The starting design is a nanobody (VHH) that lies against a helical surface of an ANTAR domain-containing protein from Streptomyces, touching it with all three CDR loops.

Target sequence: MERDSQLALYESVAGQLKEAHTRVRELQVAEGVRMALTRKLLVITAAAKHDLPDAARRLDRLLTDLDEGRFPEED

Starting nanobody: QLQLVESGGGLVQAGGSMRLSCAASGSISSDYMGWHRQAPGKQRELVAAIFDEVTVYDDSVKGRFTISRDNTKNTVYLQMNSLKVEDTAVYYCARSSLDNLLLADYWGQGTQVTVSS

Co-folded model of the target and the binder:
Amino acid sequence: MERDSQLALYESVAGQLKEAHTRVRELQVAEGVRMALTRKLLVITAAAKHDLPDAARRLDRLLTDLDEGRFPEED
Amino acid sequence: QLQLVESGGGLVQAGGSMRLSCAASGSISSDYMGWHRQAPGKQRELVAAIFDEVTVYDDSVKGRFTISRDNTKNTVYLQMNSLKVEDTAVYYCARSSLDNLLLADYWGQGTQVTVSS
Repeated sequence: MERDSQLALYESVAGQLKEAHTRVRELQVAEGVRMALTRKLLVITAAAKHDLPDAARRLDRLLTDLDEGRFPEED
Repeated sequence: QLQLVESGGGLVQAGGSMRLSCAASGSISSDYMGWHRQAPGKQRELVAAIFDEVTVYDDSVKGRFTISRDNTKNTVYLQMNSLKVEDTAVYYCARSSLDNLLLADYWGQGTQVTVSS
């Protein structure tokens, strides 16, 4: 994996995290669902600080679930 | 440049309590703030994080640790109760802003927590 592809992954994940936070804030869902989604984003953000590929996989799964209307249970 | 200074660590008996503080040199009101820890020979792991009013905790500390934030003092706290020997680690405060979640990765120098049986 070249240095340029690692930078591209970093920029993609960073942008997607910012977008995901915006989408979650704007979702028309119960507050407990919004909190569960925000919690998932916090975990992904923490993971990205030391394992960027893992964070990217988790974020992709989360965004796919949102696109398909699959939300976590309320806390 | 933002600086993070941890304090409050030390030696404590198992079952005891301790509060860690992380003082920031600037505003943290719109930031991801977290506590991470690294035990000898292990990878650094997330302990607790706060963003907006939402908190998350590692399963091993749920019910025992509480993260909180005082935006007027630019300080994040970690209240640690019912401490166990396995909580022994260097605890680090970490910060990122929403506009730059991964680029502005600021870490403190760490504070040692040692739990003796």

Residues are numbered sequentially along each chain, not by an antibody scheme. All structures here are models, and the effects on binding are computed estimates that no experiment has tested.

In CDR3, Leu102 sits in a largely nonpolar patch formed by target Tyr10, Val13, Ala14, Leu17 and Ala48, with binder Leu101 and Leu103 packed alongside. Nearby, binder Leu98 meets target His21, and binder Asp99 and Asp105 form salt bridges with target Lys18 and Lys49, respectively. In CDR2, Phe51, Val54 and Val56 cover the area around target Thr38, Arg39 and Leu42, while Tyr32 of CDR1 lies across target Leu42, Thr45 and Lys49. Each mutant carries substitutions in the nanobody and is compared with its parent, the best design so far.

The leucine 102 to tyrosine mutant, built from the starting design, is predicted to be the weaker binder. Leucine fits a branched aliphatic side chain against target Val13, Ala14 and Leu17. The mutant cannot be placed reliably, so its contacts are unknown, but a longer, rigid ring with a polar tip probably suits this patch less well.

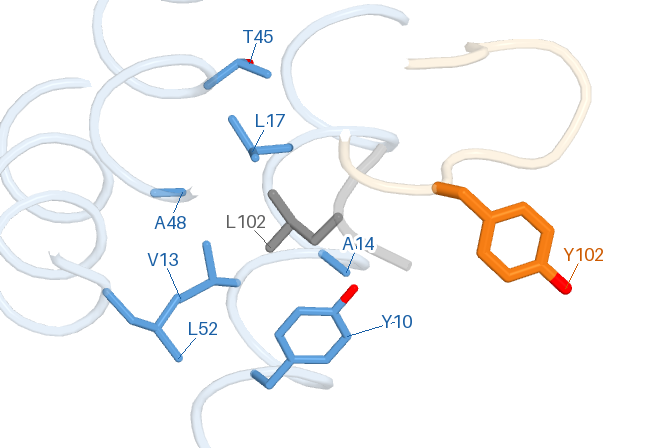
Leucine 102 to tyrosine, overlaid on the parent's pose near target Tyr10, Val13 and Leu17, with the old side chain gray, the new one orange and target residues blue. Only one of the repeated predictions is pictured each time, with dashes for its possible hydrogen bonds; a bond that most other predictions lack is treated as absent in the text.

Following the substitutions valine 54 to tyrosine and aspartate 105 to glutamate, the nanobody is expected to bind more weakly. In the parent, Val54 rests on target Thr38 and Arg39, and Asp105 pairs with target Lys49. Tyrosine adds considerable bulk, while glutamate holds the same charge farther out. With no dependable model of the complex, neither can be singled out.

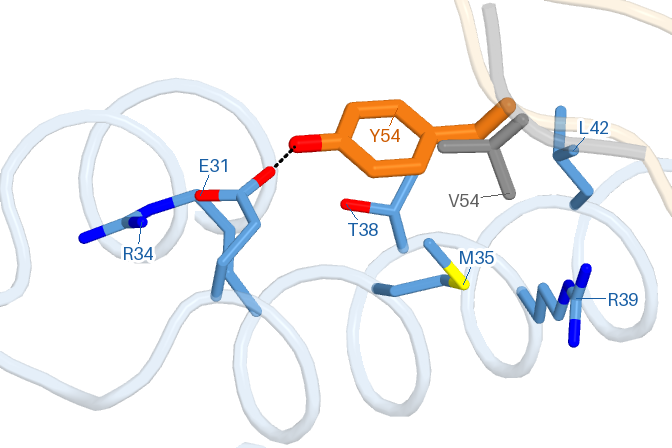
Valine 54 to tyrosine, near target Met35, Thr38, Arg39 and Leu42.

Serine 96 to isoleucine and leucine 103 to glycine, placed together in the parent, shift predicted binding unfavorably. Isoleucine lacks the hydroxyl that hydrogen-bonds to target Lys49, and glycine has no side chain to lay against target Tyr10. Either loss could matter, as could a more flexible loop, but how this mutant sits is uncertain.

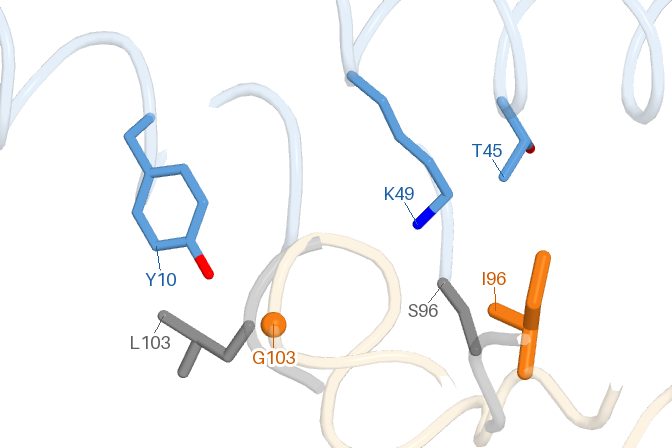
Serine 96 to isoleucine and leucine 103 to glycine, with target Tyr10, Thr45 and Lys49.

The leucine 102 to arginine mutant is computed to be a much weaker binder than the parent. No trustworthy arrangement emerges for it. A likely cause is that a charged group, if it takes leucine's place beside target Val13 and Leu17, must shed water with little to compensate.

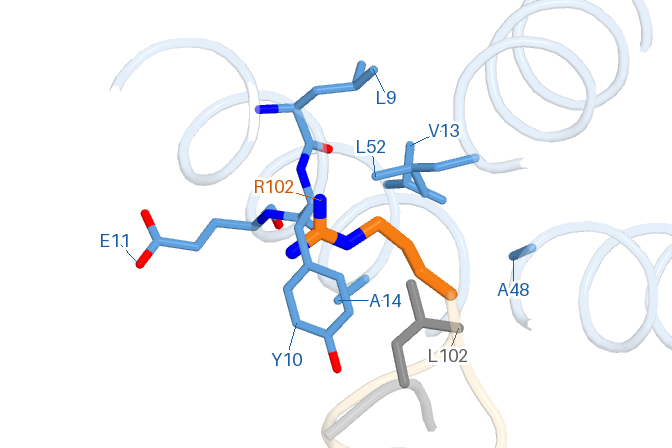
Leucine 102 to arginine, overlaid on the parent's pose near target Tyr10, Val13, Ala14 and Ala48.

After a change of valine 54 to histidine, the nanobody is predicted to bind more weakly. The histidine's contacts are unresolved, but the space against target Thr38 and Arg39 seems to suit compact, nonpolar valine better than a larger, polar ring.

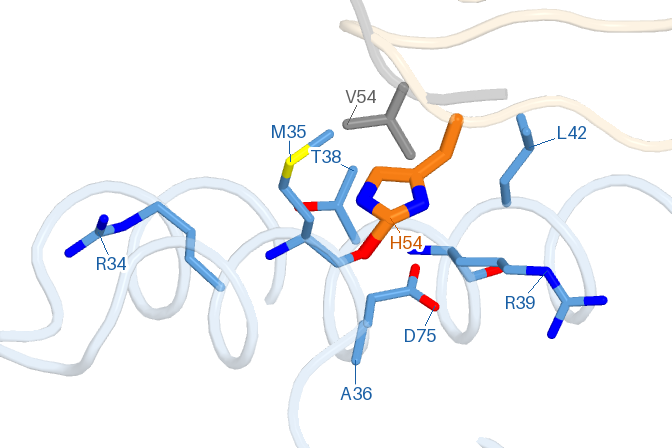
Valine 54 to histidine, near target Met35, Thr38, Arg39 and Leu42.

Introducing leucine 101 to valine and leucine 103 to asparagine shifts modeled binding favorably. Binder Val101 keeps the contact with target Leu17 and adds Thr45, although its backbone no longer bonds to target Lys49. Binder Asn103 only grazes target Tyr10, where leucine both packed and made a backbone hydrogen bond. Elsewhere, binder Leu46, Phe51 and Leu102 gain contacts with target Lys49, Thr38 and Thr45, respectively, and binder Ser96 loses its hydrogen bond. The interface appears to resettle, trading hydrogen bonds for packing. Both substitutions pass into the new parent, their separate contributions unknown.

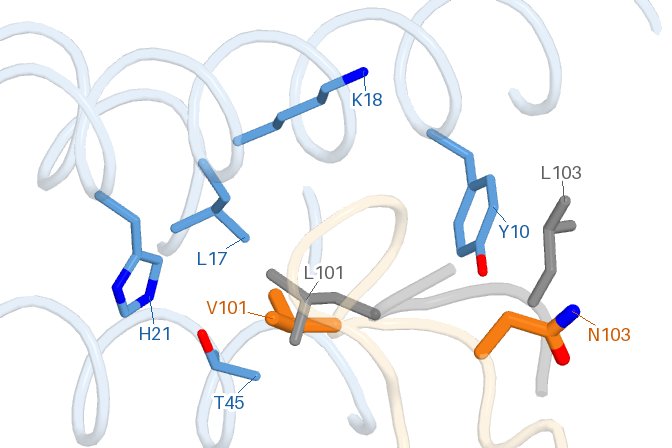
Leucine 101 to valine and leucine 103 to asparagine, with target Tyr10, Leu17 and Thr45.

Built from this parent, the leucine 102 to serine mutant is by far the weaker binder in the prediction. The parent's leucine contacts target Tyr10, Ala14, Leu17 and Thr45, and its backbone bonds to target Lys49. The mutant's placement is uncertain, but small, polar serine would presumably leave much of that surface uncovered.

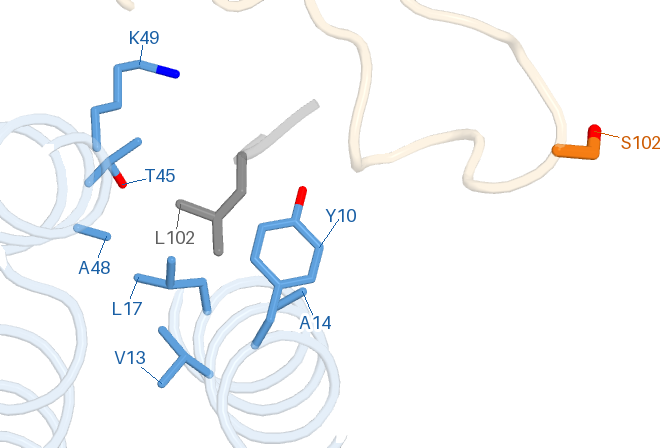
Leucine 102 to serine, overlaid on the parent's pose near target Tyr10, Ala14, Leu17 and Thr45.

Following tyrosine 32 to leucine and aspartate 99 to glutamate, the nanobody is predicted to bind more strongly. Binder Leu32 stays on target Leu42 but gives up Thr45. Binder Glu99 preserves the salt bridge to target Lys18 and now also packs against it, plausibly through its extra methylene. Binder Asn100 gains a hydrogen bond to target Tyr10, while binder Val56 and Val101 lose touch with target Val43 and Thr45, respectively. The gain belongs to the pair, and both substitutions are carried forward.

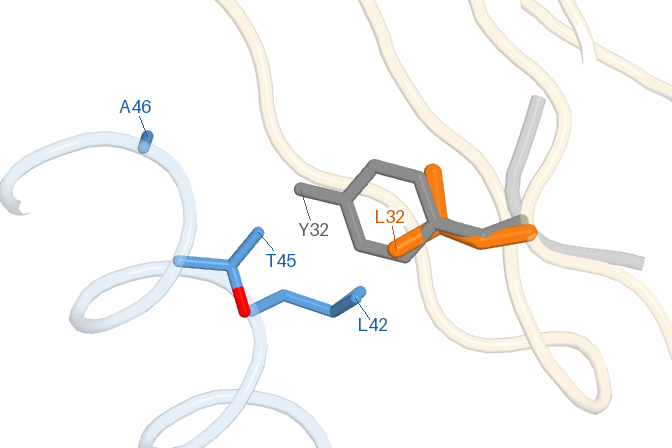
Tyrosine 32 to leucine, beside target Leu42, Thr45 and Ala46.

Serine 30 to glutamine and leucine 98 to aspartate, placed in the updated parent, shift predicted binding sharply for the worse. Binder Ser30 only brushes target Arg25, whereas binder Leu98 lies against target His21. Exchanging that packing for a short carboxylate could be costly, but the mutant has no reliable structure and the glutamine may contribute.

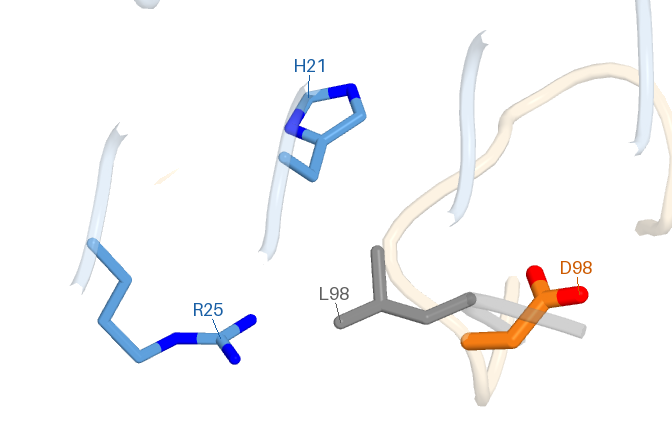
Leucine 98 to aspartate, beside target His21 and Arg25.

The mutant combining valine 54 to isoleucine with leucine 102 to isoleucine is expected to be a much weaker binder. The parent's Val54 now nestles among target Met35, Thr38, Arg39 and Leu42, and its Leu102 spans the patch between target Tyr10 and Ala48. The new contacts cannot be assigned. Since both side chains remain aliphatic, shape is the likely problem: one grows by a carbon, and the other branches closer to the backbone.

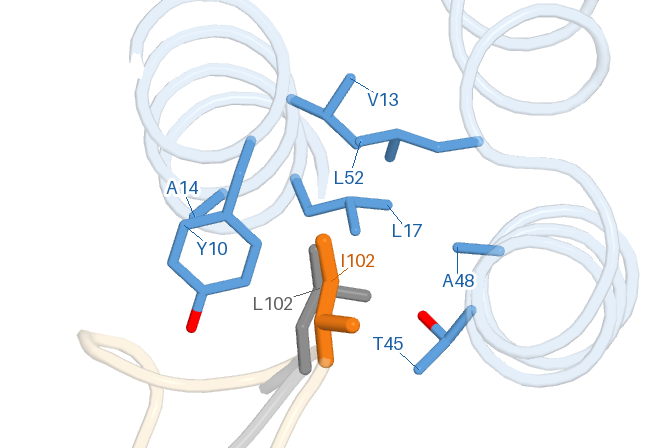
Leucine 102 to isoleucine, among target Tyr10, Val13, Leu17 and Ala48.

With glutamate 53 to phenylalanine and valine 54 to leucine, the nanobody is computed to bind far more weakly. Binder Glu53 scarcely reaches target Met35, so a phenylalanine there might be left exposed, while leucine may crowd the site that valine fills. Both ideas are tentative, because the complex is not modeled with confidence.

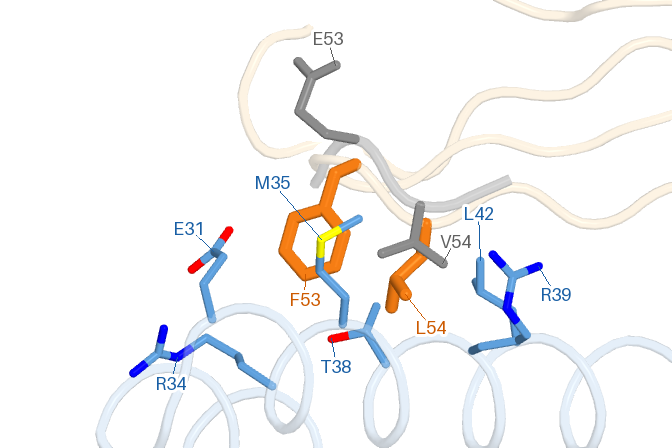
Glutamate 53 to phenylalanine and valine 54 to leucine, overlaid on the parent's pose near target Met35, Thr38 and Arg39.

Placing glutamate 53 to arginine and leucine 102 to threonine in the parent causes a large unfavorable shift in predicted binding. The first reverses a charge at the rim, near target Met35, and the second offers the nonpolar patch around target Leu17 a shorter, polar side chain. No clear binding mode emerges. The earlier mutants at position 102 cast suspicion on threonine without excluding arginine.

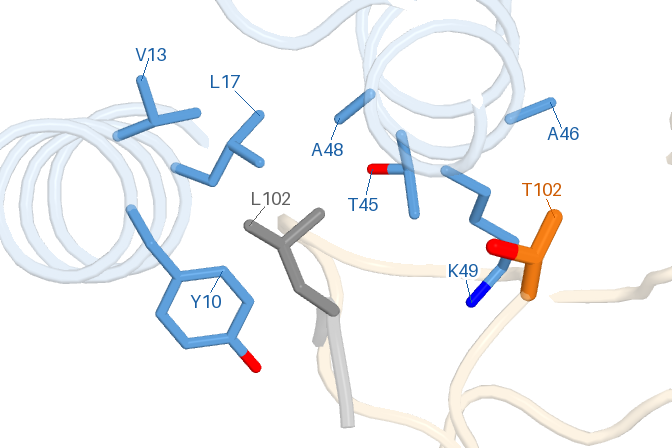
Leucine 102 to threonine, overlaid on the parent's pose near target Tyr10, Val13, Leu17 and Thr45.

The threonine 55 to serine mutant is predicted to be a stronger binder than its parent. Both residues hydrogen-bond to target Arg39 through the backbone, so the contacts do not explain why removing a methyl group helps. Ser55 is retained in the parent.

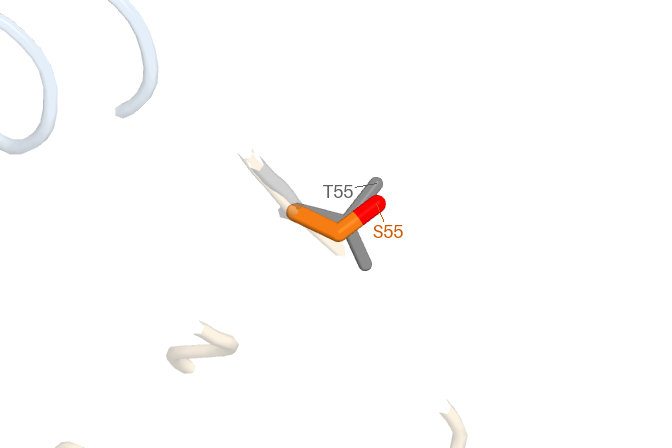
Threonine 55 to serine, with no target residue near enough to be drawn.

Following phenylalanine 51 to leucine, the nanobody is expected to bind more strongly. The ring touches target His21 and Leu42, whereas leucine keeps Leu42 and exchanges His21 for Thr38. A smaller, more adaptable side chain may fit better between Thr38 and Leu42, which lie a turn apart on the target helix. This mutant becomes the parent.

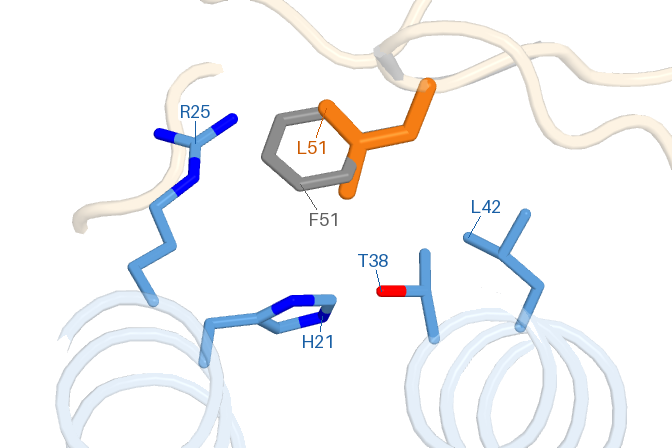
Phenylalanine 51 to leucine, with target His21, Arg25, Thr38 and Leu42.

Asparagine 100 to histidine and asparagine 103 to serine together shift computed binding unfavorably. Binder His100 packs against target Tyr10 and Ala14 but lacks asparagine's hydrogen bond to that tyrosine. Position 103 remains marginal, and binder Leu102 loses contact with target Val13. The new packing apparently fails to repay these losses.

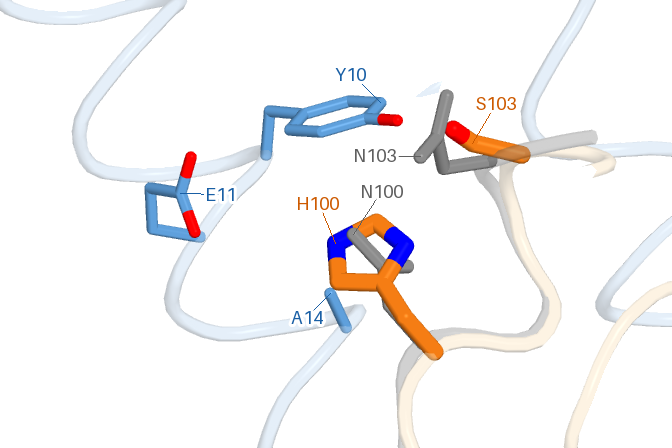
Asparagine 100 to histidine and asparagine 103 to serine, with target Tyr10, Glu11 and Ala14.

The mutant carrying asparagine 100 to isoleucine and leucine 102 to tryptophan is predicted to be much the weaker binder. Binder Ile100 touches target Ala14 but forfeits the hydrogen bond to Tyr10. Binder Trp102 rests on target Thr45 and Ala48, leaving Tyr10, Val13, Ala14 and Leu17, and binder Val101 also parts from target Leu17. The bulky indole may displace the loop, and a new backbone hydrogen bond from binder Ser30 to target Arg25 does not appear to compensate.

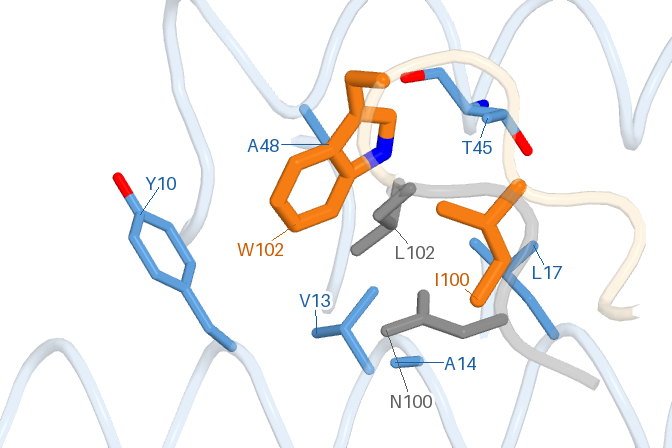
Asparagine 100 to isoleucine and leucine 102 to tryptophan, with target Tyr10, Ala14, Leu17, Thr45 and Ala48.

The best design is therefore the one completed by phenylalanine 51 to leucine. It carries Leu32, Leu51, Ser55, Glu99, Val101 and Asn103, has a confidently modeled interface, and is predicted to bind far better than the starting nanobody.

Final nanobody: QLQLVESGGGLVQAGGSMRLSCAASGSISSDLMGWHRQAPGKQRELVAAILDEVSVYDDSVKGRFTISRDNTKNTVYLQMNSLKVEDTAVYYCARSSLENVLNADYWGQGTQVTVSS

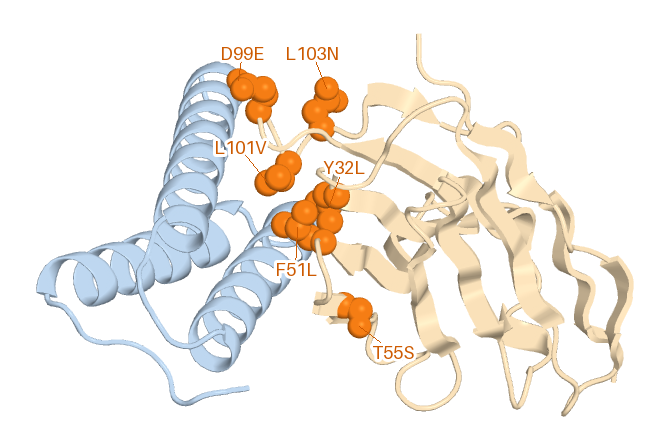
The final complex, with the target pale blue, the binder pale orange and side chains that differ from the start as orange spheres.

Against this target, the predictions favor closely fitted aliphatic side chains at two sites. The patch of target Tyr10, Val13, Ala14, Leu17 and Thr45 takes leucine at binder position 102, supported by valine at 101. The surface of target Met35, Thr38, Arg39 and Leu42 takes valine at binder position 54 and leucine at 51, with binder Leu32 and Val56 also on target Leu42. Between the sites, binder Leu98 covers target His21.

Polar contacts border this packing in the favored model. Binder Glu99 and Asp52 pair with target Lys18 and Arg25, respectively, binder Asn100 hydrogen-bonds to target Tyr10, and the backbone of binder Ser55 bonds to target Arg39. The preferences for Leu51 and Ser55 rest on single substitutions, whereas the other retained changes are supported only as pairs.

The predictions argue most clearly against aromatic, charged or small polar residues at binder position 102, and against histidine at 54. Paired substitutions also caution against other enlargements at 54, a charge at 98 and loss of the hydrogen bond at 100. Even isoleucine at both 54 and 102 is strongly disfavored, which suggests that this surface selects for side-chain shape as well as hydrophobicity.